# A nanobody against an Immunity protein 35 domain

A site that mixes exposed arginines with hydrophobic side chains and open backbone poses a chemical problem: a binder must cover the greasy parts while replacing the water it strips from the polar ones. Here that site belonged to an Immunity protein 35 domain-containing protein from Betaproteobacteria. All structures and binding outcomes below were computed predictions, and none was measured experimentally.

Target sequence: MTLDLSAAKRLALEYLAEQQAQPGGVPCAIVDSRVVEDNEGWYFAYQSVEFLTTGDINASLVGNWPVFVSRDGLRVGPRRPDKLR

Starting nanobody: QVKLEESGGGLVQAGGSLRLSCAASERLFDNSLVAWFRQAPGAEREFVAVIILADGVAYYADSVKGRFTISRDNAKVTVYLQMNNLKREDTAVYFCAVDENPGFSLRAEDFDYWGQGTQVTVSS

The predicted pose of the binder on its target:
Amino acid sequence: MTLDLSAAKRLALEYLAEQQAQPGGVPCAIVDSRVVEDNEGWYFAYQSVEFLTTGDINASLVGNWPVFVSRDGLRVGPRRPDKLR
Amino acid sequence: QVKLEESGGGLVQAGGSLRLSCAASERLFDNSLVAWFRQAPGAEREFVAVIILADGVAYYADSVKGRFTISRDNAKVTVYLQMNNLKREDTAVYFCAVDENPGFSLRAEDFDYWGQGTQVTVSS
């Protein structure tokens, strides 16, 4: 089965919600203008809601690899994308 | 290889203004992050400002909000940092950096391309 972008984004949001519920987790949002697709799936860039709304650098996540969602939906989790060039 | 060249640095009195430019050797991807970082002597490199090229949305470090403006000129593939009301603590080498990979991290290690830096010195 092959997902479309909307279904893939829903899986990425579910993953982020699970991470937010962990001790020390913070609310996050996907940054839609940074989302990328390749032949394996989608990479959903995200950042803390606090940084995105306030610009407070101390609230910014660092080292937060995008949430990858495979086209079949069987792999969901952080992944460093290959370089685009 | 994308090459970045900063310009516009120099010596300025406190309260003054400078405009830094970052010119890329070739067109950047539309979704690229372009950021300015700075490093004062004996300090770690710190985030100053970032712009997302695709939509022009910008974010700033608290220390520069209201004084600095990052902008882009797609006709020249150049990013600017307008620095107003400069203070002594703004003295640093300013670096332009680009992250063309998917993600949104403002950690310096996550940026792919860097310029050589331009010195900004603010005197009283």
């Amino acid at each position: 089965m092959t997902l479309d972008l909307s279904a893939a984004k829903r899986l990425a949001l579910e993953y982020l919600a699970e991470q937010q519920a962990q001790p020390g987790g913070v609310p996050c949002a996907i940054v839609d203008s940074r989302v990328v697709e390749d032949n394996e799936g989608w990479y959903f860039a995200y950042q803390s809601v606090e940084f995105l709304t306030t610009g407070d650098i101390n609230a910014s996540l660092v080292g937060n690899w995008p949430v990858f969602v495979s086209r079949d939906g069987l792999r969901v989790g952080p992944r460093r994308p290959d370089k685009l060039r | 290889q994308v090459k970045l060249e900063e310009s516009g640095g120099g010596l300025v009195q406190a309260g003054g203004s400078l405009r830094l430019s970052c010119a890329a050797s070739e067109r950047l991807f539309d979704n690229s992050l372009v950021a300015w970082f700075r490093q004062a002597p004996g300090a770690e490199r710190e985030f100053v400002a970032v712009i997302i090229l695709a939509d022009g949305v910008a974010y700033y470090a608290d220390s520069v909000k209201g004084r600095f403006t990052i902008s882009r000129d797609n006709a020249k593939v150049t990013v600017y940092l307008q620095m107003n009301n400069l203070k002594r603590e703004d003295t640093a080498v300013y670096f332009c950096a680009v992250d063309e990979n998917p993600g949104f991290s403002l950690r310096a290690e996550d940026f792919d391309y860097w310029g050589q830096g331009t010195q900004v010195t603010v005197s009283s």

Numbering runs sequentially along each chain rather than by an antibody scheme. Each trial edited the parent sequence, meaning the best nanobody up to that point.

## CDR3, CDR2 and the hydrophobic patch

Trial 1 made Phe104Leu in CDR3. The phenylalanine had packed against target Val31, Arg34 and Gln47, with backbone hydrogen bonds to Gln47 and Asn64. In silico, the variant's affinity declined relative to the parent sequence, and the edit was dropped. No reliable pose emerged, but leucine may have been too small to replace the ring's broad surface.

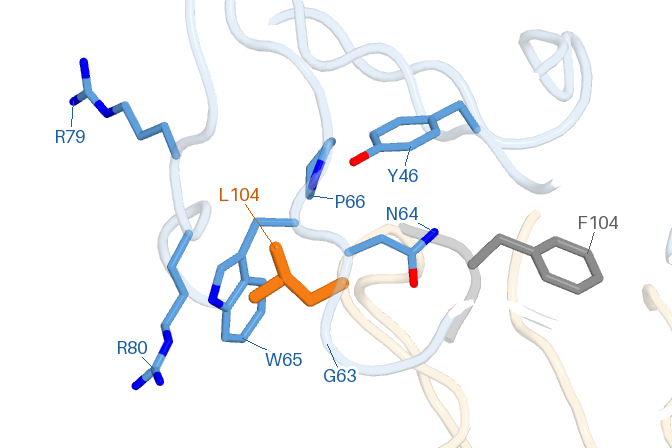
Phe104Leu laid onto the parent's pose near target Asn64, Trp65 and Pro66, with the old side chain gray, the new one orange and target residues blue. Dashes in these pictures mark polar contacts in a single prediction; a bond that most other predictions lack is treated as absent in the text.

Trial 2 combined Ser32Ala in CDR1 with Tyr59Asn in CDR2. Ser32 had grazed target Arg34, while Tyr59 had rested on target Phe51 and Leu52. The variant was expected to bind more weakly than the parent sequence and was set aside. Its placement was uncertain. Lost aromatic cover over the hydrophobic patch was a plausible cause, although neither edit was tested alone.

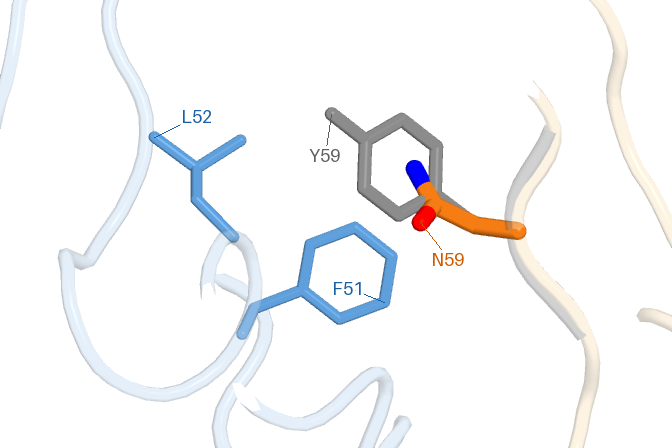
Tyr59Asn laid onto the parent's pose beside target Phe51 and Leu52.

Trial 3 made Asp110Leu, at a CDR3 position that then had no consistent target contact. Predicted binding remained about the same, and the aspartate stayed. Leucine found no steady partner either, which probably explained the indifference.

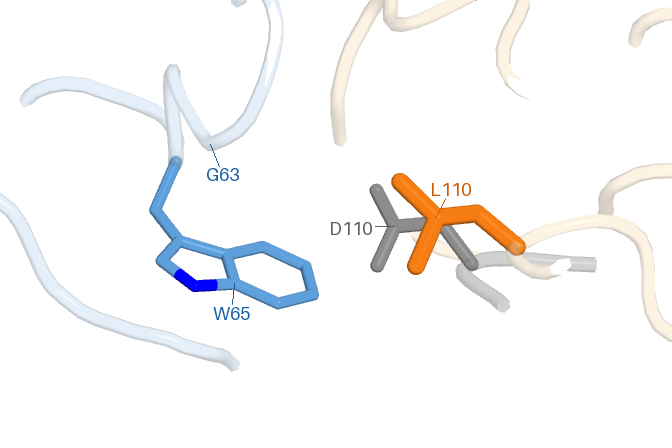
Asp110Leu with target Gly63 and Trp65.

## The loops around target Arg34 and Arg85

Trial 4 paired Phe29Leu with Asn31Thr in CDR1. Phe29 had lain against target Leu84 and Arg85, and Asn31 had made a backbone hydrogen bond to target Arg34. Computed affinity improved, and both edits entered the parent sequence. Leu29 retained only the Leu84 contact. Thr31 kept the hydrogen bond and added packing on target Val36, while binder Asp99 gained a backbone hydrogen bond to target Arg34. Threonine's methyl group may have suited the valine, but this trial did not separate the edits.

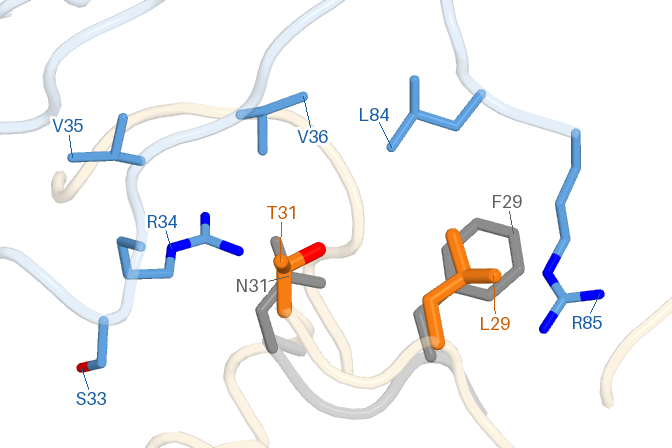
Asn31Thr and Phe29Leu with target Arg34, Val36, Leu84 and Arg85.

Trial 5 made Glu100Arg and Gly103Tyr in CDR3. Glu100 had packed and formed a salt bridge with target Arg85, and the Gly103 backbone had hydrogen-bonded to target Arg34. The variant was predicted to show far weaker binding and was discarded. It could not be placed with confidence. Arginine facing arginine could have been repulsive, and a tyrosine might not have fitted where glycine had.

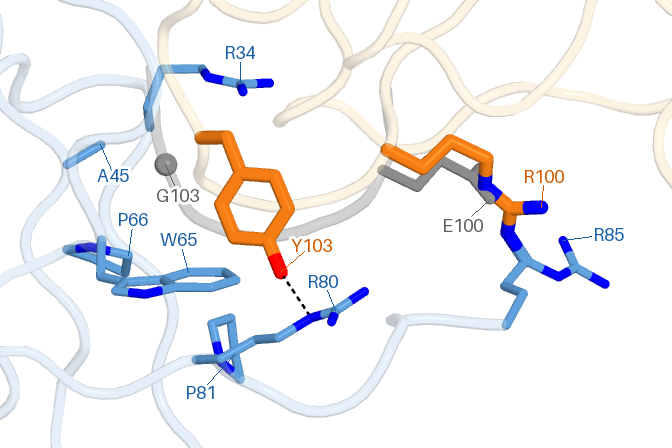
Gly103Tyr and Glu100Arg with target Arg34, Trp65, Arg80 and Arg85.

Trial 6 brought together Tyr59Val, Glu100Asp and Arg107Val. Tyr59 had covered target Phe51 and Leu52, Glu100 had paired with target Arg85, and Arg107 had leaned on target Val62. Modelled binding deteriorated greatly, so the parent sequence stood. With no trustworthy pose, the cause remained open, though all three side chains were shorter and may have fallen short of their partners.

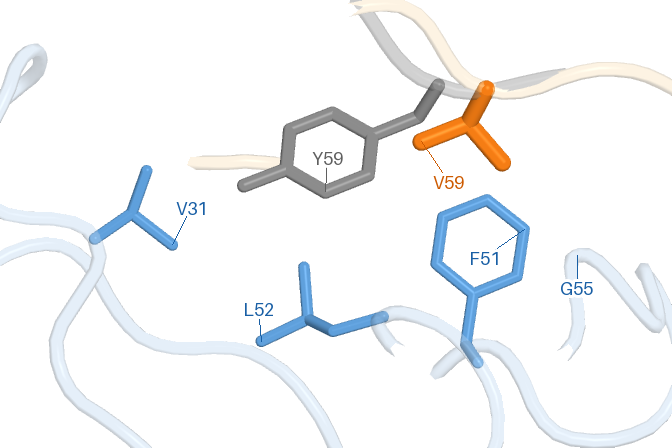
Tyr59Val with target Val31, Phe51, Leu52 and Gly55.

Trial 7 made Ser32Asp, Asn101Gly and Pro102Gly. Ser32 had brushed target Arg34, Asn101 had made a backbone hydrogen bond to it, and Pro102 had packed against target Val36, Tyr43 and Pro81. In silico, affinity rose above that of the parent sequence, and all three edits were carried forward. Asp32 formed a salt bridge with target Arg85, while the glycines made only glancing contacts. Binder Glu100 gained packing on target Lys83, and binder Arg27 lost its backbone hydrogen bond to target Arg85. The new charge pair or a more flexible CDR3 may have outweighed the losses.

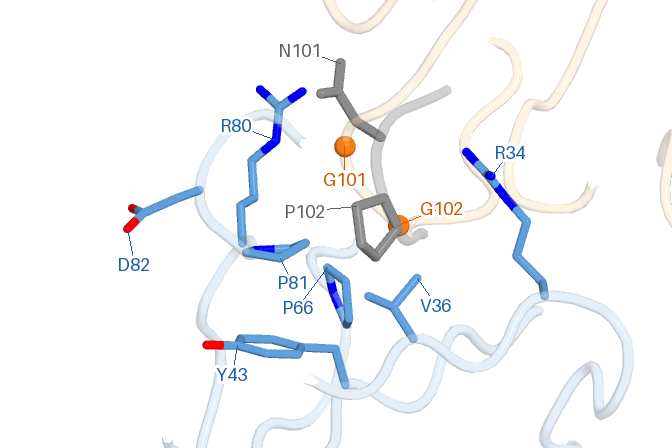
Pro102Gly and Asn101Gly with target Arg34, Val36, Tyr43 and Pro81.

Trial 8 made the reversion Leu29Phe. By then the leucine lay against target Arg85 alone. The variant was expected to bind more strongly and became the parent sequence. Phenylalanine reached both target Leu84 and Arg85, presumably through its larger, flatter surface. This hinted that Asn31Thr had driven the gain in trial 4, although the surrounding sequence had since changed.

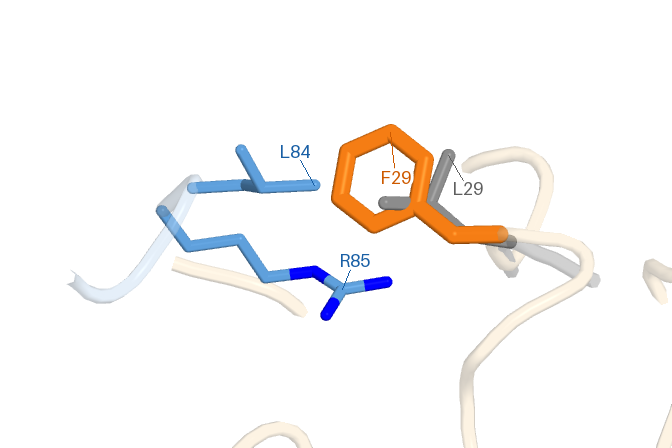
Leu29Phe with target Leu84 and Arg85.

Trial 9 combined Phe29Leu with Glu100Leu. Phe29 had spanned target Leu84 and Arg85, while Glu100 had packed against target Lys83 and Arg85 and formed a salt bridge with the latter. Predicted binding persisted essentially unchanged, and neither edit was kept. Both leucines contacted target Arg85, and Leu100 also reached target Leu84. Among other shifts, binder Asp99 gained a salt bridge to target Arg80, and binder Gly102 a backbone hydrogen bond to target Ala45. These may have compensated for the missing ring and charge.

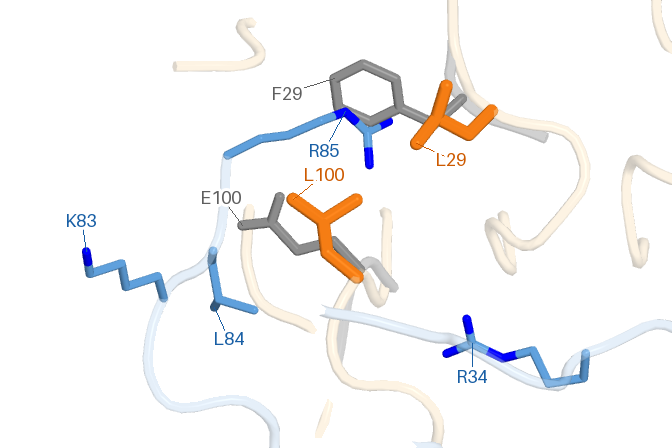
Glu100Leu and Phe29Leu with target Lys83, Leu84 and Arg85.

Trial 10 repeated Phe29Leu and Glu100Leu beside target Arg85 and added Val57Ile in CDR2, where valine had only skimmed target Ser33. Computed affinity was on par with the parent sequence, which was retained. Both leucines lay against target Arg85, and the hydrogen bond to target Ala45 reappeared. Ile57 made no lasting contact, so its extra carbon probably contributed little.

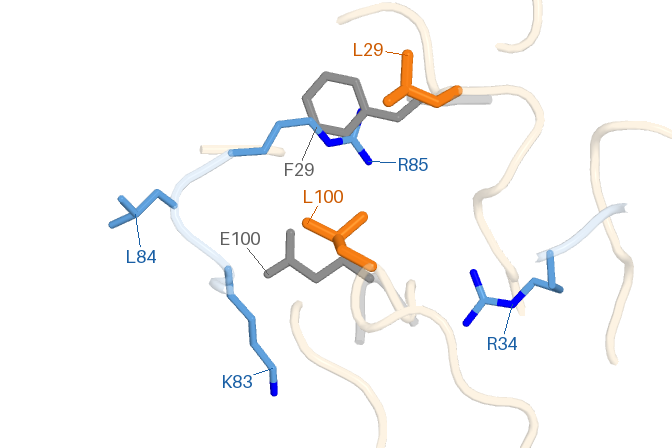
Glu100Leu and Phe29Leu with target Arg34, Lys83, Leu84 and Arg85.

## CDR3 beside target Arg80 and Pro81

Trial 11 made Gly102Ser and Asp112Glu. Gly102 had lightly touched target residues including Val36, Pro66 and Pro81, and Asp112 had formed a salt bridge with target Lys83. The variant was expected to bind about as well as the parent sequence and was not adopted. Ser102 remained loosely engaged and Glu112 lost the bridge. Binder Glu100 gained packing on target Leu84 and a hydrogen bond to its backbone, possibly offsetting that loss.

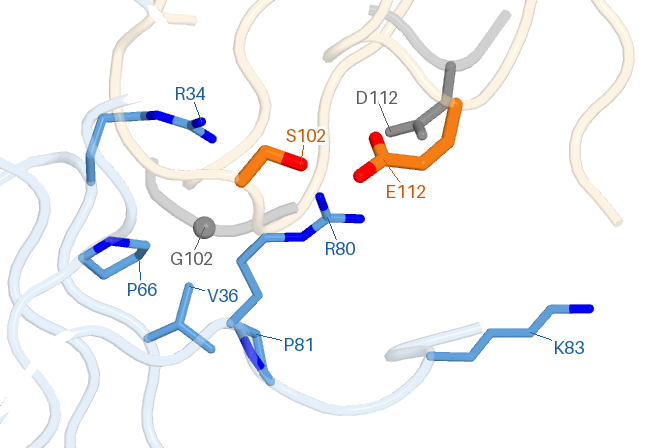
Gly102Ser and Asp112Glu with target Pro66, Arg80, Pro81 and Lys83.

Trial 12 paired Asp32Ser with Gly102Asn. Asp32 had bridged to target Arg85, while Gly102 had made the same light contacts. Modelled binding improved, and both edits joined the parent sequence. Asn102 packed against target Arg80, and Ser32 again just grazed target Arg34. Among other changes, binder Arg27 recovered its backbone hydrogen bond to target Arg85, and binder Thr31 gained packing on target Arg34. Asparagine may have filled space that glycine and serine had left open, but the reversion could also have helped.

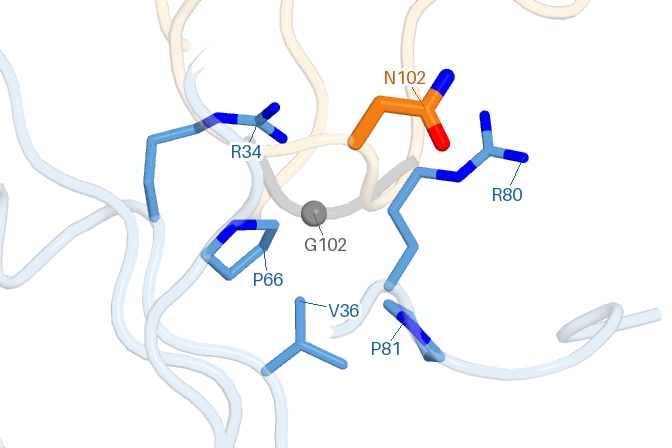
Gly102Asn with target Arg34, Pro66, Arg80 and Pro81.

Trial 13 made Thr31Ser, Asn102Arg and Arg107Glu. The old residues had contacted target Arg34, Arg80 and Val62, respectively. In silico, affinity fell far below that of the parent sequence, and the edits were dropped. Ser31 and Glu107 preserved their contacts, but Arg102 no longer packed against target Arg80. Binder Phe104 lost target Leu52, and binder Ser105 lost target Val62 and Gly63. A positive charge among the target's arginines, the charge reversal at binder position 107, or both may have displaced CDR3.

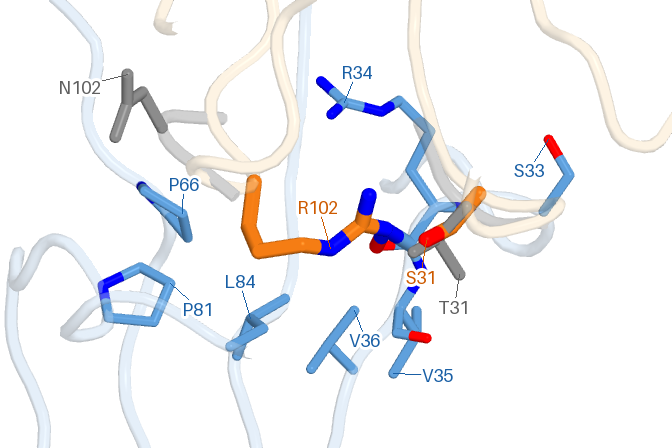
Asn102Arg and Thr31Ser with target Arg34, Val36, Pro66 and Pro81.

## The rims at target Arg85 and Val62

Trial 14 made Leu28Lys in CDR1, where leucine had only brushed target Arg85. The variant was predicted to bind far more weakly and was discarded. Lysine found no steady partner, and binder Val2, Glu26 and Arg27 all lost their contacts with target Arg85, although binder Asp55 gained one with target Ser33. The added positive charge may have repelled the arginine, or leucine may have been supporting the loop's shape.

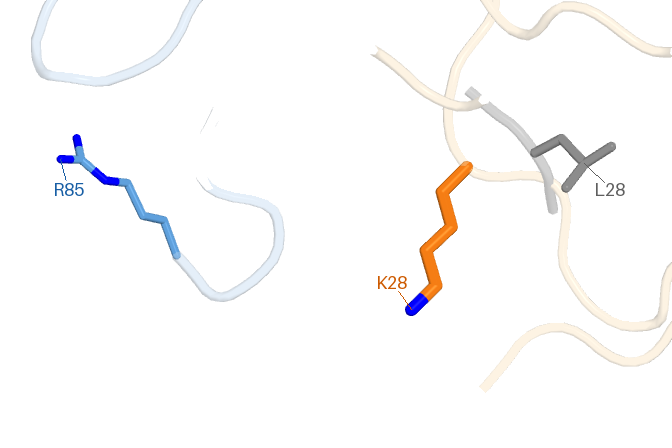
Leu28Lys with target Arg85.

Trial 15 combined Thr31Ala, Glu100Ser and Ser105Pro. Thr31 had held target Arg34, Glu100 had paired with target Arg85, and Ser105 had touched target Val62 and hydrogen-bonded to the backbone of target Gly63. Predicted binding deteriorated sharply, and the parent sequence stood. Ala31 kept its contacts, but Ser100 shifted to target Leu84, and Pro105, unable to donate a hydrogen bond, lost both partners. Binder Val2, Glu26 and Arg27 again released target Arg85. These losses apparently outweighed new bonds to target Arg80 and Lys83.

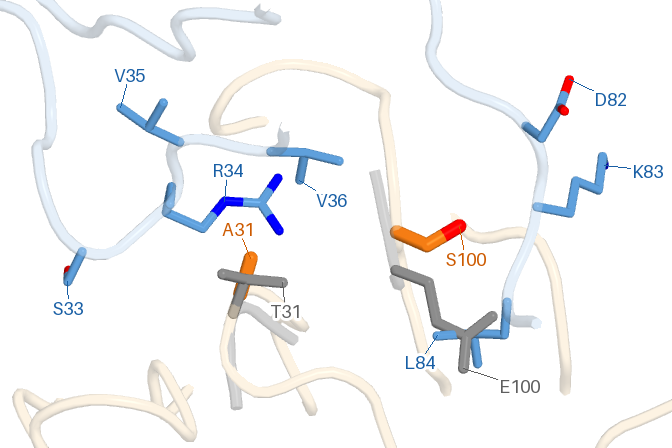
Thr31Ala and Glu100Ser with target Arg34, Val36, Lys83 and Leu84.

Trial 16 made Leu106Ile and Arg107Lys. Leu106 had packed against target Phe51, and Arg107 against target Val62. Computed affinity declined, and neither edit was kept. Ile106 contacted target Ile57 and Ser60 instead. Lys107 still touched target Val62, but binder Ser105 lost its hold on target Val62 and Gly63. Even these conservative changes in shape may have shifted the loop.

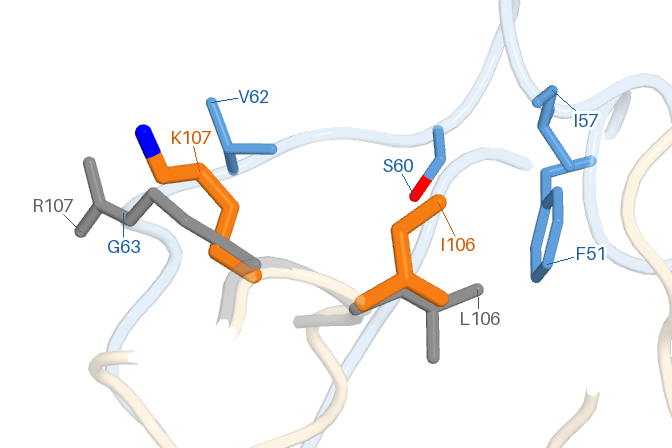
Leu106Ile and Arg107Lys with target Phe51, Ile57, Ser60 and Val62.

## The whole interface

The best design came from trial 12 and differed from the start by Asn31Thr, Asn101Gly and Pro102Asn. Its predicted binding was far better than the starting nanobody's, and its interface was modelled with confidence.

Final nanobody: QVKLEESGGGLVQAGGSLRLSCAASERLFDTSLVAWFRQAPGAEREFVAVIILADGVAYYADSVKGRFTISRDNAKVTVYLQMNNLKREDTAVYFCAVDEGNGFSLRAEDFDYWGQGTQVTVSS

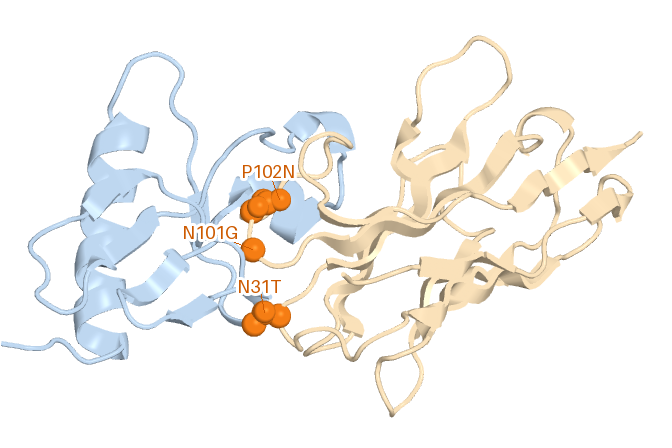
The final complex, with the target pale blue, the binder pale orange and the side chains that differ from the start shown as orange spheres.

Over the target's hydrophobic patch around Phe51 and Leu52, the predictions favored an aromatic ring at binder position 104. Less directly, since the edits came in groups, they favored keeping binder Tyr59 and Leu106 there, and binder Ser105 and Arg107 beside target Val62.

Around the target's arginines, they favored acidic partners, backbone hydrogen bonds and neutral packing. Target Arg34 was held by binder Thr31, Asp99 and Gly103, and target Arg80 by binder Asn102, next to a flexible Gly101. Target Arg85 was held by binder Val2, Glu26, Arg27, Phe29 and Glu100. Phenylalanine outperformed leucine at position 29 when tested alone, while leucine could stand in for Glu100 in the combinations tried.

The predictions argued against lysine at binder position 28, despite that position's slight contact. They also disfavored combinations that put arginine at 100 or 102, bulk at 103 or proline at 105, or that shortened Tyr59 or replaced Arg107.